# Minibinder variants against an OB-fold nucleic acid binding domain-containing protein from Actinomycetota

Target sequence: MGIRNMVKGLKTPVDELDRQRVQGRFEPHREGRVALSECPLRQKVEVIGEVSRMRVVPRAGCPSLEIVVSDGSGEATAVFHGRRRIKGIGPGQAIALCGVARQSNGRMVFLNPAYTLLA

Starting binder sequence: SVLGEIFEAFSEEQQQEFNRHYVDIEYALADIKDAKEFKEALADLVRKTPDKKIALALYITILQVNGLAVDKDVFNELYEQAKGQ

The predicted pose of the binder on its target:
């Protein structure tokens, strides 16, 4: 059931359960932080979530690390210029980001946000 | 590249300091639409940044993100200061 739906890119029961798991993980830690679905642009905010996926994007002479963070309400991409990896950051890691959100190529992006690794 | 070498040498603490400065500068300059005014304000801000390798990285990275050309005189000033550290 879920495998067929993943091939077509449809939202599946497994995807909804995972979204609910992630939402439940971070809802108790919402104080002082903004849900990704409600994150304003061009304001300094703190958001929290877990790393869902990451990749290194080559740039002329200076790679960037892209990290997708999810809190169950939405996603944001943190871009770190000049890095291929950051110690402690991998899929499943809880992370808080402090920075300014912008819209880029249909995605919400934080360029070089300050970050804190969480348990 | 110069920028790549600077980032490669950053400690974790320098990376976080770069990130904090980046966020503050991005926020401070958010409403400046004129390219000349933006570049002048950026130069003033990075000149105040104590770690000159971070200052140079901020200058180059923020201009690249905004599609703006590097001012040769400002670059040389920051580059010589960064080399002196």
């Amino acid at each position: 059931m879920g495998i067929r739906n993943m091939v077509k890119g449809l939202k599946t029961p497994v995807d909804e359960l995972d979204r609910q798991r992630v939402q439940g993980r971070f809802e108790p830690h919402r104080e002082g932080r903004v849900a990704l679905s409600e994150c304003p642009l061009r304001q300094k905010v703190e958001v929290i979530g877990e790393v869902s996926r990451m990749r290194v994007v080559p740039r002329a002479g200076c790679p960037s690390l892209e990290i997708v963070v999810s809190d169950g309400s939405g996603e944001a991409t943190a871009v770190f210029h000049g890095r291929r990896r950051i110690k402690g950051i991998g899929p499943g890691q809880a992370i808080a980001l402090c920075g300014v959100a912008r819209q880029s190529n249909g995605r919400m992006v934080f360029l070089n946000p300050a970050y804190t690794l969480l348990a | 590249s110069v920028l790549g070498e600077i980032f490669e040498a950053f400690s974790e603490e320098q990376q976080q300091e770069f990130n904090r400065h980046y966020v503050d500068i991005e926020y401070a300059l958010a409403d400046i639409k004129d390219a000349k005014e933006f570049k002048e304000a950026l130069a003033d801000l990075v000149r105040k940044t104590p770690d000159k390798k971070i200052a140079l990285a901020l200058y180059i990275t923020i201009l690249q993100v905004n599609g703006l050309a590097v001012d040769k005189d400002v670059f040389n000033e920051l580059y010589e200061q960064a080399k002196g550290q």

All structures and binding effects described here were predicted by computation rather than measured.

## The binder's N-terminus and its helices 2 and 4

L3A+Q16E was predicted to bind far more weakly than the reference, meaning the best design so far, initially the starting binder. In the reference, binder Leu3 in helix 1 rested against target Cys62, while Gln16 in helix 2 lay against target Tyr115 and hydrogen-bonded to its backbone. The variant could not be placed reliably on the target, so neither change could be singled out.

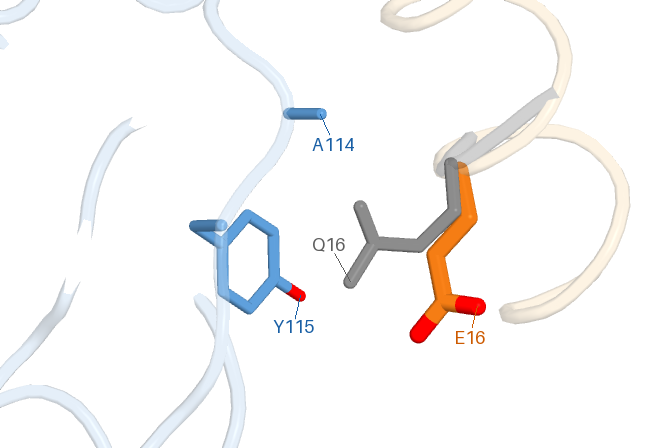
Q16E near target Ala114 and Tyr115, with the variant superimposed on the earlier pose (old side chain gray, new one orange, target residues blue). Dashes in these pictures mark polar contacts in a single prediction; the description keeps to bonds found in a majority of the models.

L3V+Q16Y was flagged as probably binding more loosely than the reference. The shorter Val3 only grazed target Cys62, and Tyr16 stayed against target Tyr115 without the backbone hydrogen bond. New contacts from binder Phe7 and Asn19 to target Arg83 apparently did not compensate.

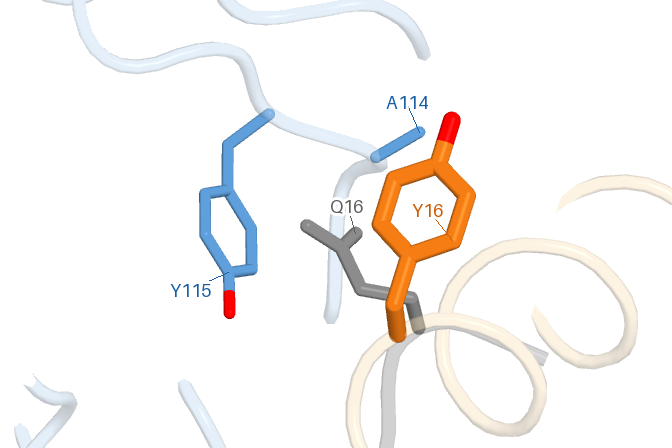
Q16Y beside target Ala114 and Tyr115.

The predicted outcome of S1E+V23I was a loss of binding. Binder Ser1 had hydrogen-bonded to the backbone of target Gly61, which Glu1 scarcely reached. Ile23 in helix 2 kept valine's contacts with target Lys44, Gly99 and Pro113 and added Ala114. Binder Lys33 also came close to target Arg42, a possible source of repulsion.

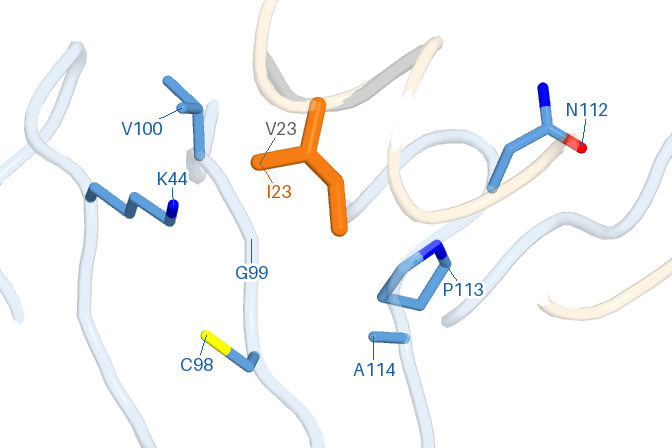
V23I among target Lys44, Gly99, Pro113 and Ala114.

N19F+V65Y looked like a large step backward in predicted binding. Binder Asn19 had met target Asn112 and Pro113, hydrogen-bonding to the proline's backbone. Phe19 lost that bond while spreading onto target Phe80, Ile86 and Tyr115, and binder Gln16 lost its bond to Tyr115. In helix 4, Tyr65 added target Arg102 to valine's contact with Leu111. The extra bulk may have cost more in polar fit than it returned in packing.

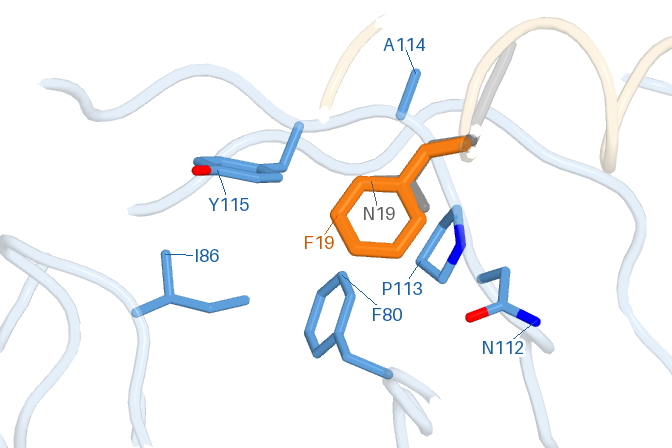
N19F among target Phe80, Ile86, Asn112, Pro113 and Tyr115.

Following Q16L+E26D, the modelled complex showed severely impaired binding. Binder Leu16 retained contact with target Tyr115, but its side chain could not hydrogen-bond. Asp26, in helix 2, preserved glutamate's salt bridge to target Arg102. These modest differences did not explain so large a loss.

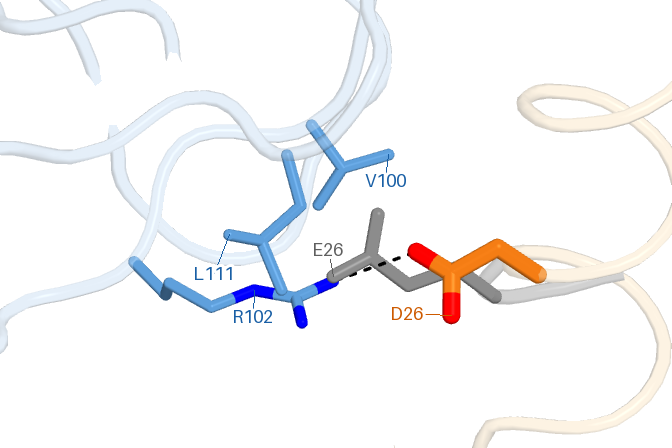
E26D near target Val100, Arg102 and Leu111.

Predicted affinity after E12Y+E26N was greatly reduced. Binder Tyr12, like the glutamate before it, only brushed target Tyr115, and now also skimmed Leu117. Neutral Asn26 gave up the salt bridge to target Arg102. Binder Phe7 and Asn19 gained contacts with target Arg83 but lost those with Cys62 and Asn112, respectively, and binder Val65 reached target His81. The interface may therefore have shifted beyond the two changed sites.

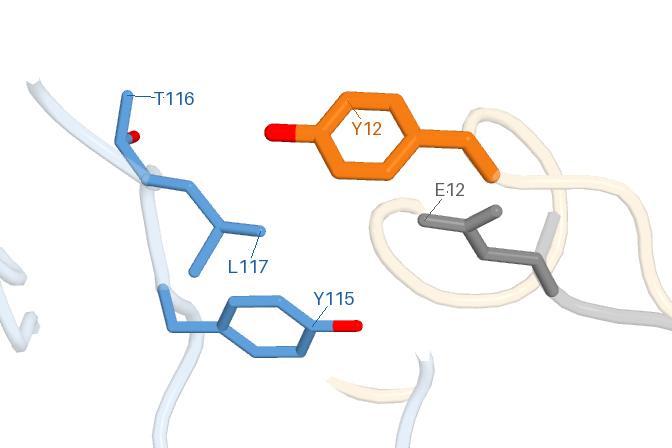
E12Y beside target Tyr115, Thr116 and Leu117.

## Around target Arg83 and away from the interface

Q15N+N76Q was judged a predicted gain in binding and became the reference. Binder Gln15 in helix 2 had simply leaned against target Arg83, whereas Asn15 also hydrogen-bonded to it. Binder Phe7 and Phe18 gained packing against that arginine, and Asn19 gained a hydrogen bond to it. Arginine suits such a mixture, donating hydrogen bonds at its tip and offering a long flank to aromatic rings. Position 76 in helix 5 had no stable target contact in either form, making Q15N the likelier cause, although it was not tested alone.

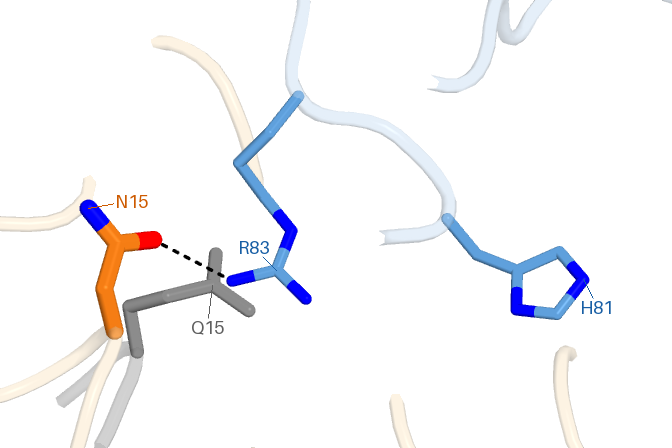
Q15N beside target His81 and Arg83.

F18L was marked as probably a looser binder than the new reference. Binder Phe18 had spanned target Arg83 and Asn112, but Leu18 left Asn112 and made only glancing contact with Arg83. The broad, flat ring probably covered these side chains in a way leucine could not.

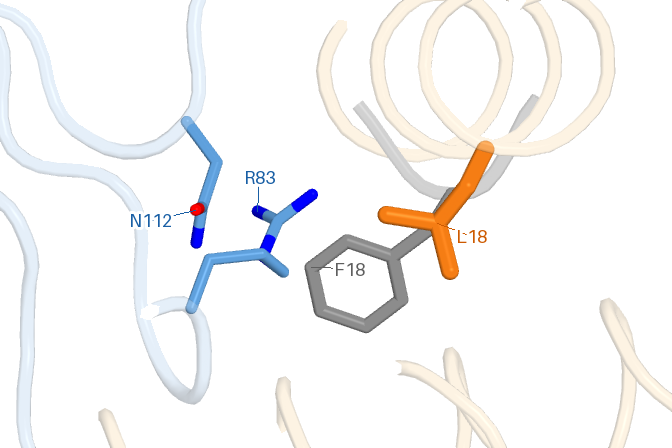
F18L near target Arg83 and Asn112.

The computed outcome of T49I was no real change in binding. Neither threonine nor isoleucine at this binder loop position engaged the target steadily, consistent with the neutral result. Thr49 was kept.

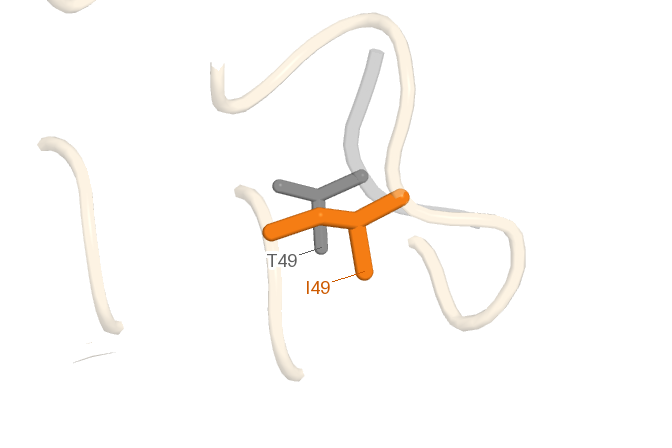
T49I, with no target residue close enough to be drawn.

## Helix 2 between target Arg42 and Tyr115

A30L appeared to improve predicted binding and was carried forward as the reference. Binder Ala30, at the end of helix 2, had hardly reached target Arg42, whereas Leu30 settled against it. Binder Val65 also gained contact with target His81. The longer nonpolar side chain plausibly filled unused space along the arginine's hydrocarbon stem.

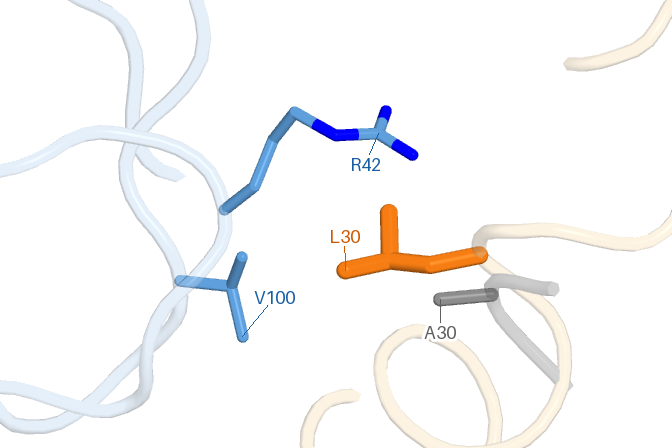
A30L near target Arg42 and Val100.

With V23R, the modelled complex showed essentially unchanged binding, and the reference stood. Binder Arg23 left target Gly99, kept Pro113, added Asn112 and Ala114, and hydrogen-bonded to the Asn112 backbone. Elsewhere, binder Glu12 formed a salt bridge with target Arg83, Gln16 gained a hydrogen bond to target Tyr115, and Phe18 reached target His81. These gains may have been offset by binder Phe7 and Asn15 losing their respective packing and hydrogen bond with Arg83, and Ser1 its bond to target Gly61.

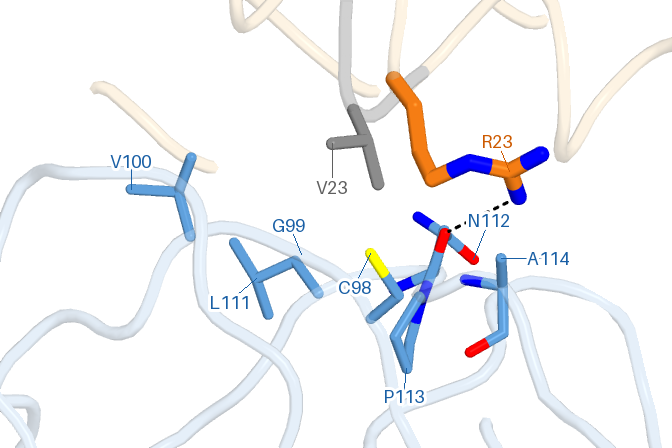
V23R among target Gly99, Asn112, Pro113 and Ala114.

Expected affinity after F18M+V23I was much lower. Like leucine earlier, binder Met18 lost target Asn112 and only grazed Arg83. Ile23 kept target Gly99 but exchanged Pro113 for Cys98. The result fitted a preference for the ring at position 18, although V23I may also have contributed.

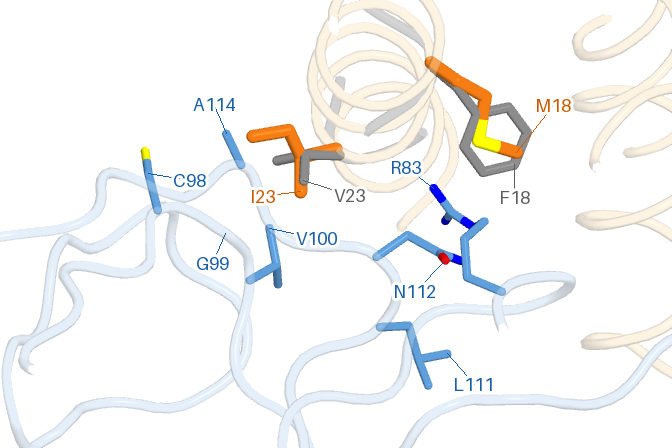
F18M+V23I with target Arg83, Cys98, Gly99 and Asn112.

E26A was rated neutral for predicted binding and was not retained. Binder Ala26 lost the salt bridge to target Arg102, and Val65 lost contact with target His81. The bridge thus seemed dispensable, and its removal alone was unlikely to explain the earlier E12Y+E26N result.

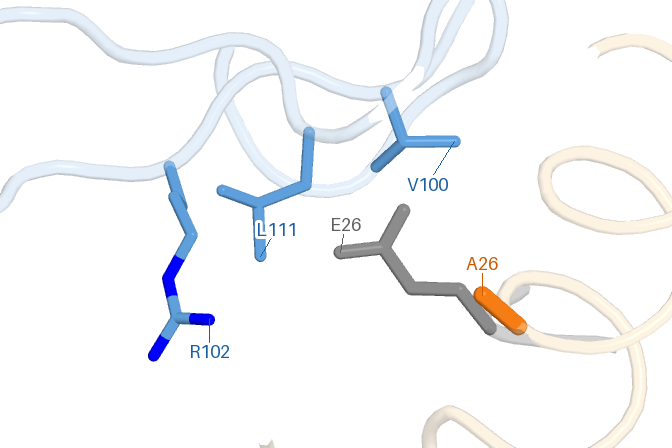
E26A near target Val100, Arg102 and Leu111.

V23H was flagged as probably binding far more loosely than the reference. Binder His23 kept target Gly99 but moved from Pro113 toward Lys44 and Cys98, and binder Asn19 lost its hydrogen bond to the Pro113 backbone. Since the longer arginine had been tolerated, size alone was an unlikely cause. A rigid ring may have been harder to accommodate than a flexible chain.

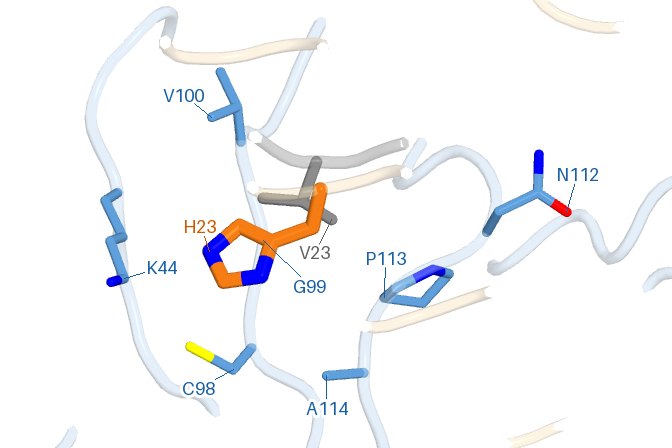
V23H among target Lys44, Cys98, Gly99 and Pro113.

The predicted outcome of Q16F was no appreciable change in binding, so Gln16 stayed. Binder Phe16 lay against target Tyr115 without glutamine's backbone hydrogen bond. Binder Tyr27 gained contact with target Gln43, while Ser1 lost its bond to target Gly61. Aromatic packing may have substituted for the bond at position 16, which hinted that L3V had contributed to the loss with L3V+Q16Y.

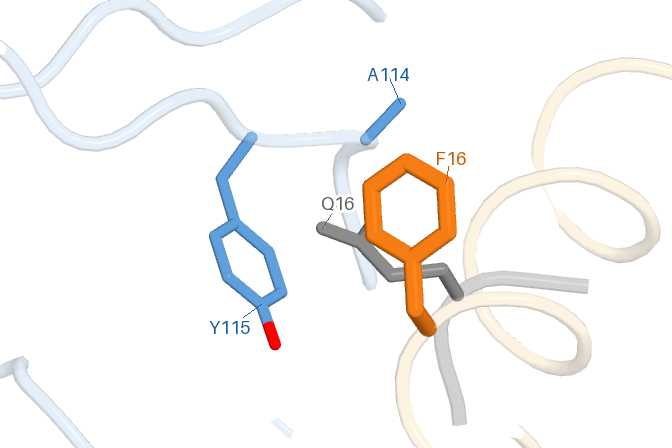
Q16F beside target Ala114 and Tyr115.

Q16H+Y27A looked about even with the reference in predicted binding and was not adopted. Binder His16 kept contact with target Tyr115 but not the backbone bond. Tyr27 had covered target Lys44 and Val100, whereas Ala27 only brushed Val100. Binder Asn19 also lost its bond to target Pro113. New packing by binder Glu26 and Val65, against target Val100 and Leu111 respectively, may have compensated.

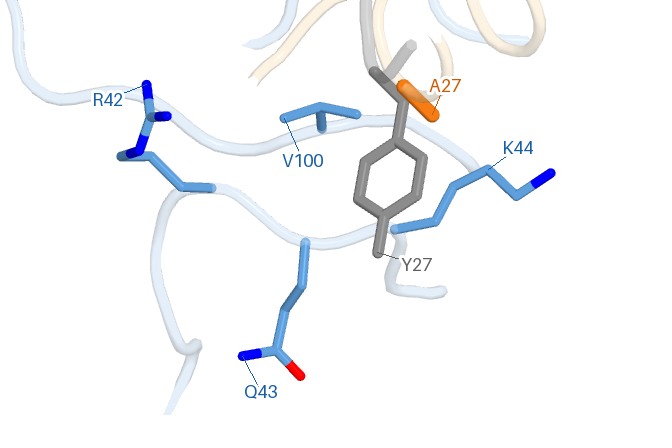
Y27A near target Arg42, Gln43, Lys44 and Val100.

## What the target favored

The best design overall carried Q15N+A30L+N76Q. It was predicted to bind far better than the starting binder, with a confidently modelled interface.

Final binder sequence: SVLGEIFEAFSEEQNQEFNRHYVDIEYALLDIKDAKEFKEALADLVRKTPDKKIALALYITILQVNGLAVDKDVFQELYEQAKGQ

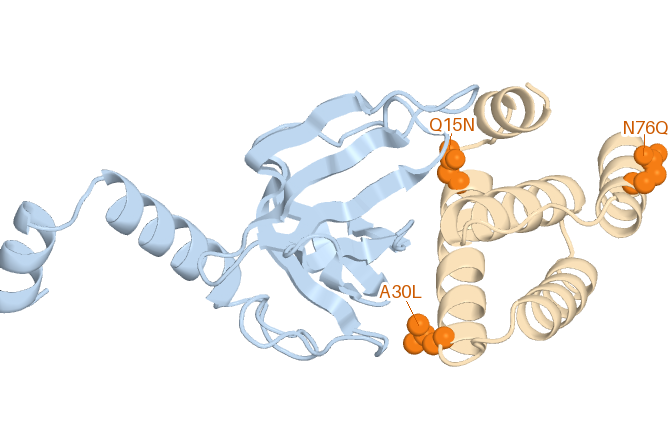
The final complex, with the target pale blue, the binder pale orange and side chains differing from the start as orange spheres.

The predictions favored an interface carried mainly by binder helix 2. Around target Arg83, they favored small hydrogen-bonding amides at binder positions 15 and 19 and aromatic packing from Phe18, supported by Phe7. At target Arg42, they preferred the larger nonpolar Leu30 to alanine, with binder Asp31 supplying a salt bridge. Compact Val23 suited target Gly99 and Pro113, although arginine was tolerated. Binder Leu3 against target Cys62 and the salt bridge from binder Asp24 to target Lys44 remained in place, but neither was tested alone.

Position 16 accepted an amide or certain rings against target Tyr115, and the side chains of binder Glu26 and Tyr27 appeared less critical. The clearest changes to avoid were leucine at position 18 and histidine at 23. Shortening Leu3, placing methionine at 18 or isoleucine at 23, and putting aromatics at 12, 19 or 65 also accompanied predicted losses, but only in paired changes, as did S1E, Q16E, Q16L, E26D and E26N.